# Substitutions in a nanobody against ribosomal protein uL5

Target, bacterial large ribosomal subunit protein uL5: MSRLKDKYLNEMVPKMQEEFGIKNVLAAPKLSKVVINVGIGDAKDNSAVIEEITKNLAVLSGQKPKVAKAKKSISGFKLSKGQPVGVVVTLHGERMYNFLDKLVSVVLPKVRDFRGLSTQSFDSQGNYSVGLKEQAIFPEVSFQGPTVGGRIRGMEISLVTTAKDKEQSKRLLELLGVPFKKD

Starting nanobody, numbered sequentially along its chain: ELQLVESGGGLVQAGGSLTVSCAASGRTYLILAMAWSRQAPGKERELVAGISNFGDTKYADTVKGRFTISRDNAKNTLYLQMNSLKPEDTAMYYCAALRLNERNPDEANEYWGQGTQVTVSG

Modelled complex:
């Protein structure tokens, strides 16, 4: 059992039940899934770059990602049917907790001039998104050699929760070790 | 579901400036890119400017140097600053988003707002 899953079940659930007045333990806010995506914009016609992105995301997430494609022509973005638009992986369970632990304990401390994550990146459903400008801050990726096409690629990490609102979601993520900026 | 609401349109004199904005609400994660498109009466809708979730921008040749697209990811708001406006810029301006399908994330969907009217007189 991962460290964070253990902490969630044994320490955080009782604490959040008290703090938010939650009677049913199953109603406590929880992390539902982690979705990681990498946009492939300028590389959509380059299969070697798409394969590199896919390989790197598989290594850092511990799970094989999928290439997201336009299912229909998308006129607003001038995309043809079947064109790649991104590479995505969705993590649940142990892989989800292990990835989050690595993110907060290893990766985020390596971000240049890191002052904490913004408290304004929550959606109306209590989900949180963080953008990382470089994949190379993950130790697994730093041994891949030069990028194909010479472009540094970032990623977006979405923390999907069952929280009712920002207040519950922020508290859940704080207890999981997510480092928010202080006000 | 993801909802897009434009605002900030109006009447402005030629040579003037105007900012239009687009508020994204609801399920706003998994957005890969956002864009502004416009449609003048009797013409086809055209892409004006686009921005990726990492800040890469594109502009139509007709607006380069006059328009600036920007996105506040924390507030899920898209902006278009329009300077040196011309009567030819008169159109309904639409916000668009490209978002990964939540159930089947190997697919992407296009979302549109209802538009905001920009009218340039003179």
């Amino acid at each position: 059992m991962s460290r964070l899953k253990d902490k969630y079940l044994n320490e955080m659930v009782p604490k959040m039940q008290e703090e938010f007045g939650i009677k049913n333990v199953l109603a406590a806010p929880k992390l539902s899934k982690v979705v990681i995506n990498v946009g492939i914009g300028d590389a959509k016609d380059n299969s070697a770059v798409i394969e590199e992105i896919t390989k790197n995301l598989a290594v850092l997430s511990g799970q094989k990602p999928k290439v997201a494609k336009a299912k229909k022509s998308i006129s607003g973005f001038k995309l043809s049917k079947g064109q790649p638009v991104g590479v995505v992986v969705t993590l649940h369970g142990e892989r989800m907790y292990n990835f989050l632990d690595k993110l907060v304990s290893v990766v985020l401390p390596k971000v240049r001039d890191f002052r904490g994550l913004s408290t304004q990146s929550f959606d109306s459903q209590g989900n949180y998104s963080v953008g990382l400008k470089e994949q190379a801050i993950f130790p697994e990726v730093s041994f891949q050699g030069p990028t194909v096409g010479g472009r540094i690629r970032g990623m977006e990490i979405s923390l999907v929760t069952t929280a009712k609102d920002k207040e519950q979601s922020k508290r859940l993520l704080e207890l999981l070790g997510v480092p928010f900026k202080k006000d | 579901e993801l909802q897009l609401v434009e605002s900030g349109g109006g009447l402005v004199q030629a040579g003037g400036s105007l900012t239009v904005s687009c508020a994204a609400s609801g399920r706003t994660y998994l957005i890969l890119a956002m864009a502004w498109s416009r449609q003048a009466p009797g013409k086809e809708r055209e892409l004006v400017a686009g921005i990726s979730n990492f800040g890469d921008t594109k502009y139509a040749d007709t607006v380069k140097g006059r328009f600036t697209i920007s996105r506040d990811n924390a507030k899920n708001t898209l902006y278009l600053q329009m300077n040196s406006l011309k009567p030819e810029d008169t159109a309904m301006y639409y916000c668009a988003a490209l978002r990964l399908n939540e159930r089947n994330p190997d697919e992407a969907n296009e979302y549109w707002g209802q538009g905001t009217q920009v009218t340039v007189s003179g």

All structures and binding effects here were computed, not measured, and remain predictions however plausible.

## 1. Asp106→Ala

With Asp106→Ala applied in CDR3, predicted binding was enhanced, and this candidate became the reference. Both residues touched target Lys66 and shared a backbone hydrogen bond with target Lys69, so the contacts did not explain the gain. Perhaps alanine avoided partly burying an unpaired charge.

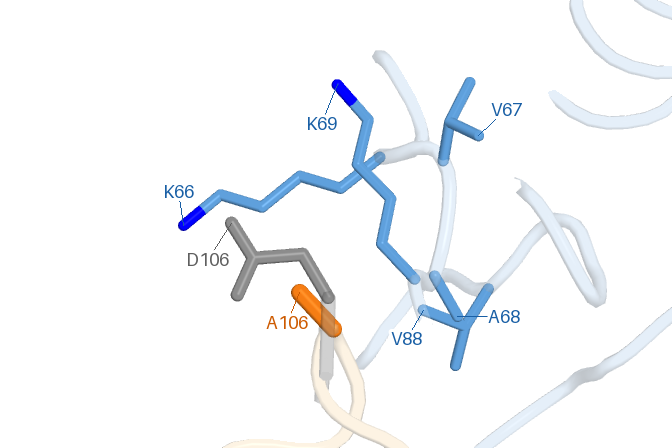
Asp106→Ala near target Lys66 and Lys69, with the old side chain gray, the new one orange and target residues blue. In every panel, a dashed line is a polar contact in that particular model; the discussion ignores those that don't recur across predictions.

## 2. Pro105→Leu

Once Pro105→Leu was made in CDR3, the binder was predicted to grip more loosely than the reference. Leucine still met target Val88, but the loop lost its contact with target Lys66 and backbone hydrogen bonds to Lys33 and Lys71. Proline, which stayed, may have braced the loop.

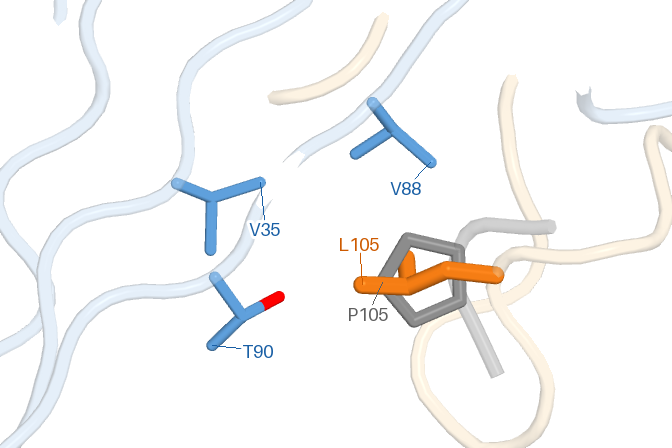
Pro105→Leu beside target Val35, Val88 and Thr90.

## 3. Arg27→Ser and Leu30→Val

When Arg27→Ser and Leu30→Val were applied in CDR1, computed binding stayed about flat. Serine only grazed target Gln125, where arginine had rested, while valine kept target Val35 and added Asn37. Losses and gains may have cancelled, and neither substitution was kept.

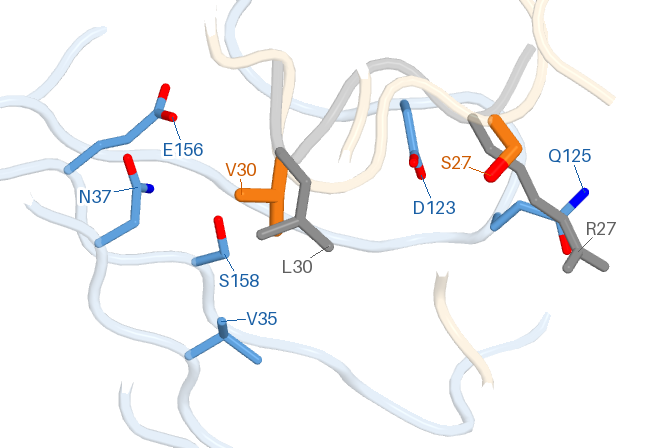
Arg27→Ser and Leu30→Val with target Val35, Asn37 and Gln125.

## 4. Asn101→Glu and Asn109→Asp

With Asn101→Glu and Asn109→Asp in CDR3, modelled binding improved, and both entered the reference. Position 101 had no stable target contact before or after. Position 109, previously marginal, formed a salt bridge with target Lys72, although binder Glu107 lost its bridge to target Lys71. The new charge pair was the likelier cause, but neither substitution was tested alone.

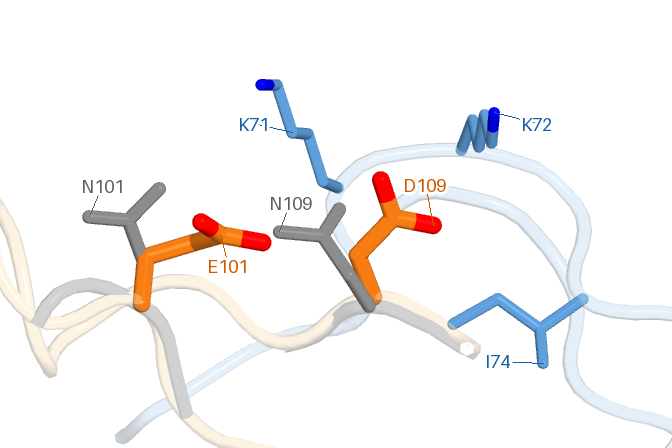
Asn101→Glu and Asn109→Asp with target Lys71, Lys72 and Ile74.

## 5. Leu98→Val and Pro105→Val

Once Leu98→Val and Pro105→Val were made in CDR3, the predicted grip was far looser, and the reference stood. The shorter Val98 kept target Ile74 and Phe77 but no longer reached Leu79; Val105 kept target Val88 but lost Val35. Thinner hydrophobic packing at either site could have been responsible.

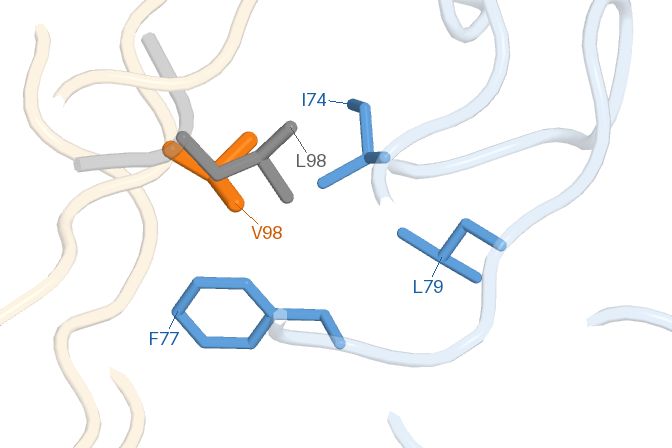
Leu98→Val among target Ile74, Phe77 and Leu79.

## 6. Pro105→Leu

When Pro105→Leu was applied to the updated reference, predicted binding went down, so proline remained. It had touched target Val35 and Val88, whereas leucine met only Val35. CDR3 again lost its links to target Lys33 and Lys66, suggesting that proline's constrained backbone mattered beyond its hydrophobicity.

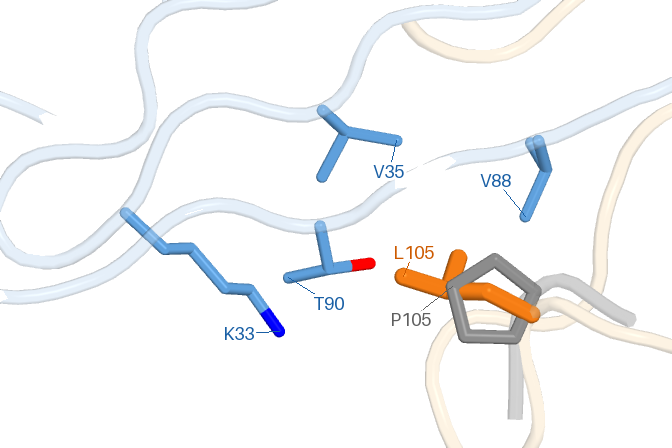
Pro105→Leu with target Lys33, Val35, Val88 and Thr90.

## 7. Ala33→Met

With Ala33→Met in CDR1, predicted binding was roughly maintained, and the reference was unchanged. Methionine lay against target Phe77 as alanine had, while binder Leu47 lost target Lys78 and binder Glu110 gained target Phe77. The flexible side chain apparently fitted without net benefit.

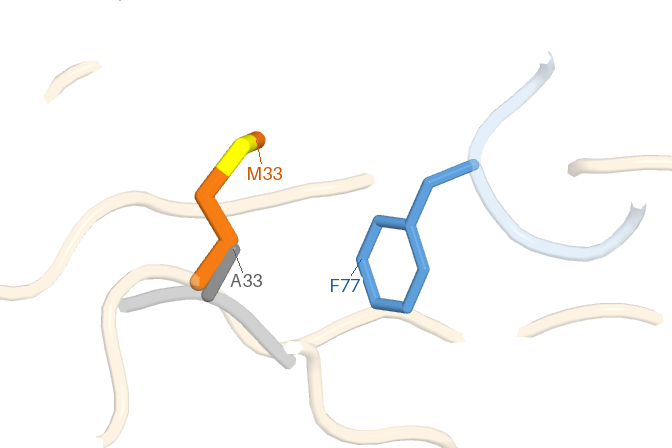
Ala33→Met beside target Phe77.

## 8. Asn53→Gln

Once Asn53→Gln was made in CDR2, the binder was expected to grip more tightly, and this candidate became the reference. Asparagine had only brushed target Asn37 and Glu156. Glutamine hydrogen-bonded to target Asn37 and the backbone of Gly39, probably because its extra methylene brought the amide within reach.

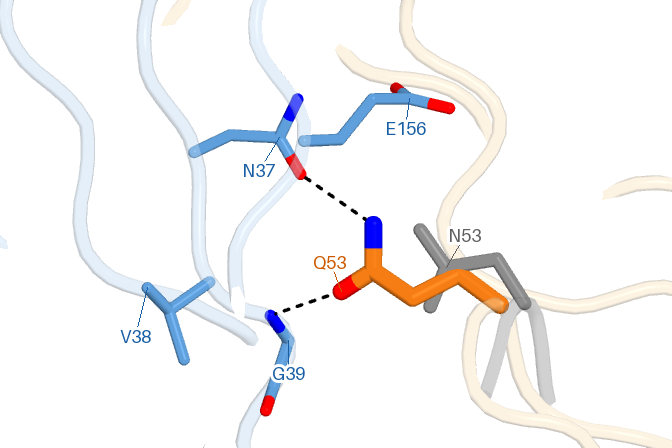
Asn53→Gln with target Asn37, Gly39 and Glu156.

## 9. Leu30→Phe and Glu110→Asn

When Leu30→Phe in CDR1 and Glu110→Asn in CDR3 were applied, computed binding fell, and both were dropped. Phenylalanine kept target Val35, adding Ser158 and a backbone hydrogen bond to Glu156. The shorter Asn110 still touched target Ile74 but lost the hydrogen bond to the Gly76 backbone. Binder Leu98 also lost target Ile74. The losses may have outweighed the gains, though neither substitution was isolated.

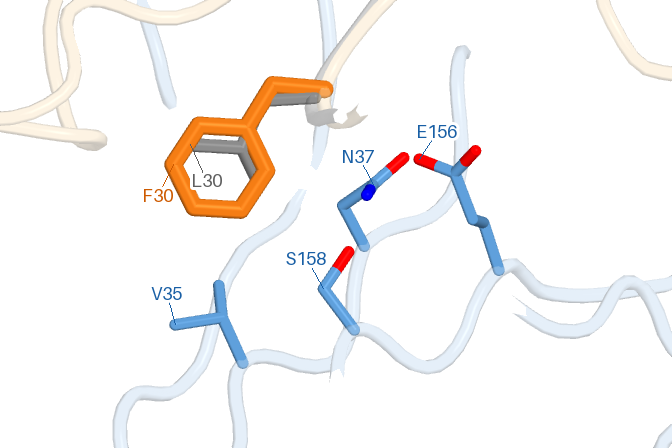
Leu30→Phe with target Val35, Glu156 and Ser158.

## 10. Leu100→Phe

With Leu100→Phe in CDR3, predicted binding was reduced, and leucine was retained. The ring kept target Asn37 but exchanged Val88 for Ala68 and Gly86. Branched leucine probably fitted this strand surface better than a larger, flat ring did.

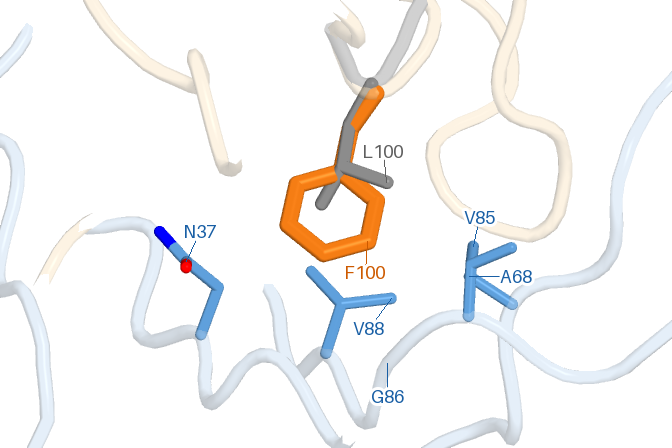
Leu100→Phe among target Asn37, Ala68, Gly86 and Val88.

## 11. Arg27→Lys and Ala108→Asp

Once Arg27→Lys in CDR1 and Ala108→Asp in CDR3 were made, the modelled grip was far looser, and the reference stood. Lysine scarcely reached target Gln125, arginine's former partner. Asp108 lost alanine's backbone hydrogen bonds with target Lys69 and Lys71 and formed no salt bridge despite the nearby lysines. Disrupted backbone pairing was a plausible cause, though Lys27 may have contributed.

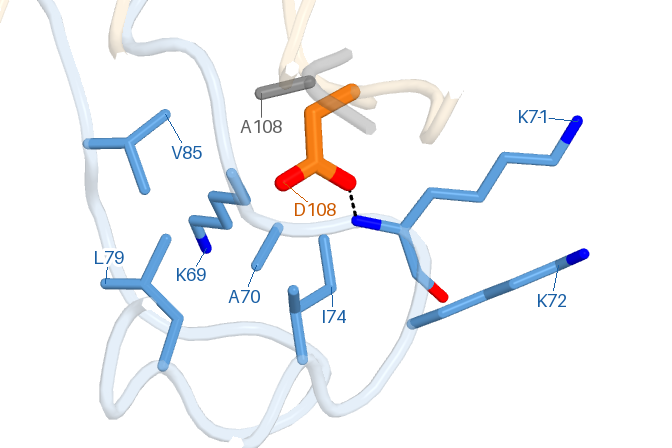
Ala108→Asp near target Lys69, Lys71 and Lys72.

## 12. Leu32→Phe and Ala33→Val

When Leu32→Phe and Ala33→Val were applied in CDR1, predicted binding dropped sharply, and the candidate was set aside. Leucine had contacted target Val85, and alanine target Phe77. The candidate could not be placed reliably on the target, so crowding by the added bulk remained a guess.

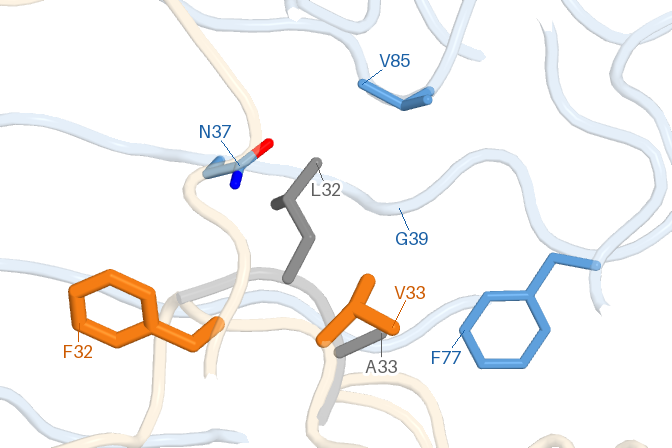
Leu32→Phe and Ala33→Val with target Phe77 and Val85.

## 13. Gly26→Lys and Ala35→Val

With Gly26→Lys and Ala35→Val in CDR1, computed binding was about the same, and neither was adopted. Lys26 kept the backbone pairing with target Ser124, though glycine's additional hydrogen bond there disappeared. The new valine met target Phe77 as alanine had. Binder Glu102 lost its backbone bond to target Lys33, suggesting that this bond alone did not decide earlier outcomes.

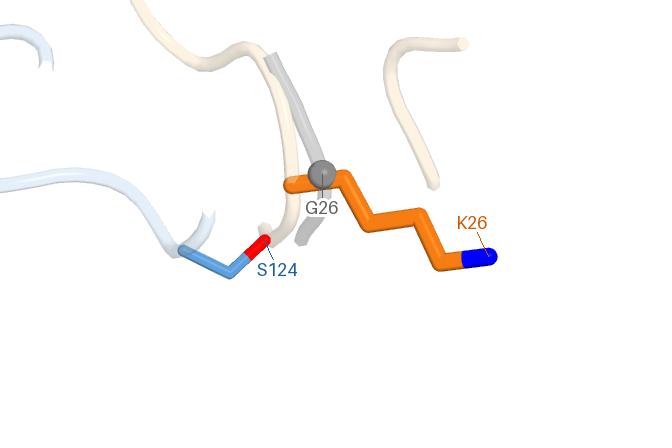
Gly26→Lys beside target Ser124.

## 14. Ala33→Ile and Leu100→Ser

Once Ala33→Ile in CDR1 and Leu100→Ser in CDR3 were made, the binder was predicted to hold far more loosely, and both were discarded. Isoleucine preserved the contact with target Phe77, but small, polar serine gave up target Asn37 and Val88 and merely skimmed Ala68. Lost packing was a likely cost, although isoleucine's branching may also have hurt.

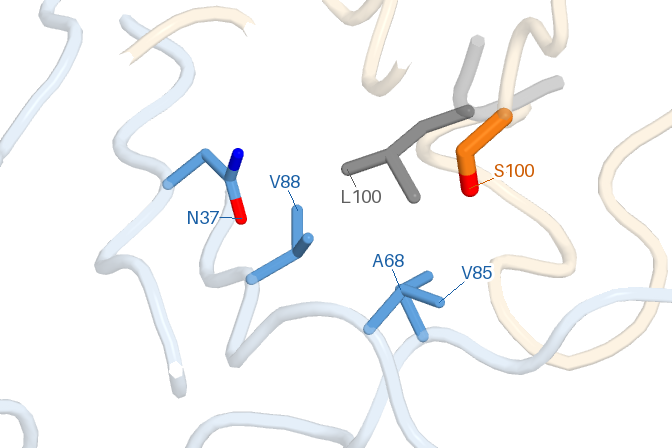
Leu100→Ser with target Asn37, Ala68 and Val88.

## 15. Phe54→Arg and Leu98→Lys

When Phe54→Arg in CDR2 and Leu98→Lys in CDR3 were applied, predicted binding fell steeply, leaving the reference in place. Phenylalanine had covered target Val38, Gly154 and Met155, and leucine target Ile74, Phe77 and Leu79. No trustworthy arrangement of the new complex emerged. Positive charges presumably suited these nonpolar patches poorly, especially with basic target residues nearby.

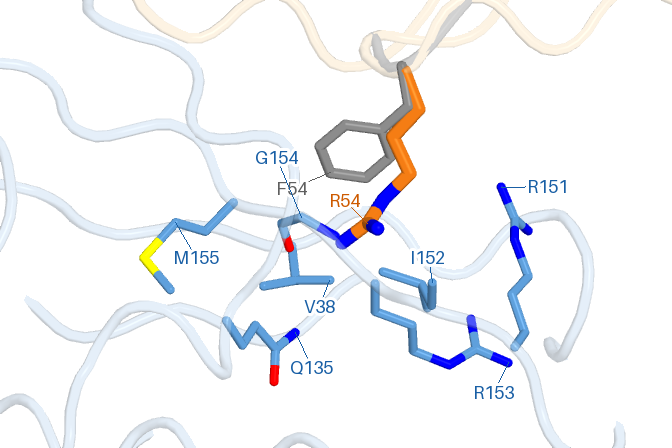
Phe54→Arg, laid onto the earlier design's pose, with target Val38, Arg151, Gly154 and Met155.

## The final design and what uL5 wants

The best design was candidate 8, carrying Asn53→Gln, Asn101→Glu, Asp106→Ala and Asn109→Asp. Its predicted binding was far better than the starting nanobody's, and its interface was modelled with confidence.

Final sequence: ELQLVESGGGLVQAGGSLTVSCAASGRTYLILAMAWSRQAPGKERELVAGISQFGDTKYADTVKGRFTISRDNAKNTLYLQMNSLKPEDTAMYYCAALRLEERNPAEADEYWGQGTQVTVSG

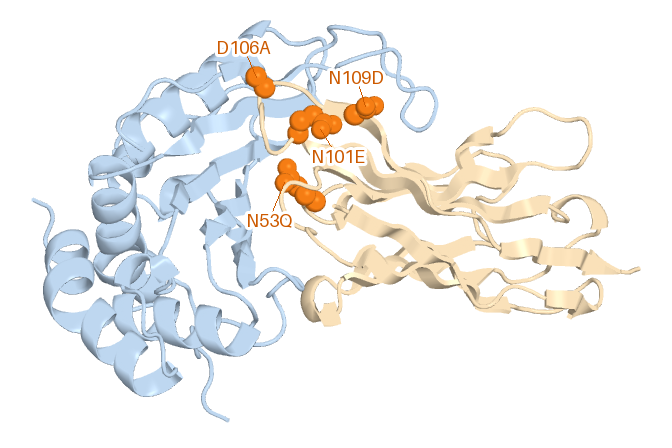
The whole final complex, with the target pale blue, the binder pale orange and side chains that differ from the start as orange spheres.

The predictions favored a hydrophobic center: binder Leu98 against target Ile74, Phe77 and Leu79, binder Leu100 and Pro105 against target Val88, and binder Phe54 against target Val38 and Met155. Alanine sufficed at binder positions 33 and 35, beside target Phe77.

Around that center, they favored well-placed polar groups: binder Gln53 reaching target Asn37 and Gly39, and probably binder Asp109 and Glu110 meeting target Lys72 and Gly76, respectively. Alanine suited binder positions 106 and 108, whose backbones paired with target Lys69 and Lys71.

The predictions argued against replacing binder Pro105 or placing an aromatic ring at position 100. Paired substitutions also cautioned, less specifically, against shortening Leu98 or Leu100, adding positive charge at 54 and 98, enlarging 32 and 33 together, or putting aspartate at 108. Nearby target lysines were not, by themselves, reason enough for an acidic side chain.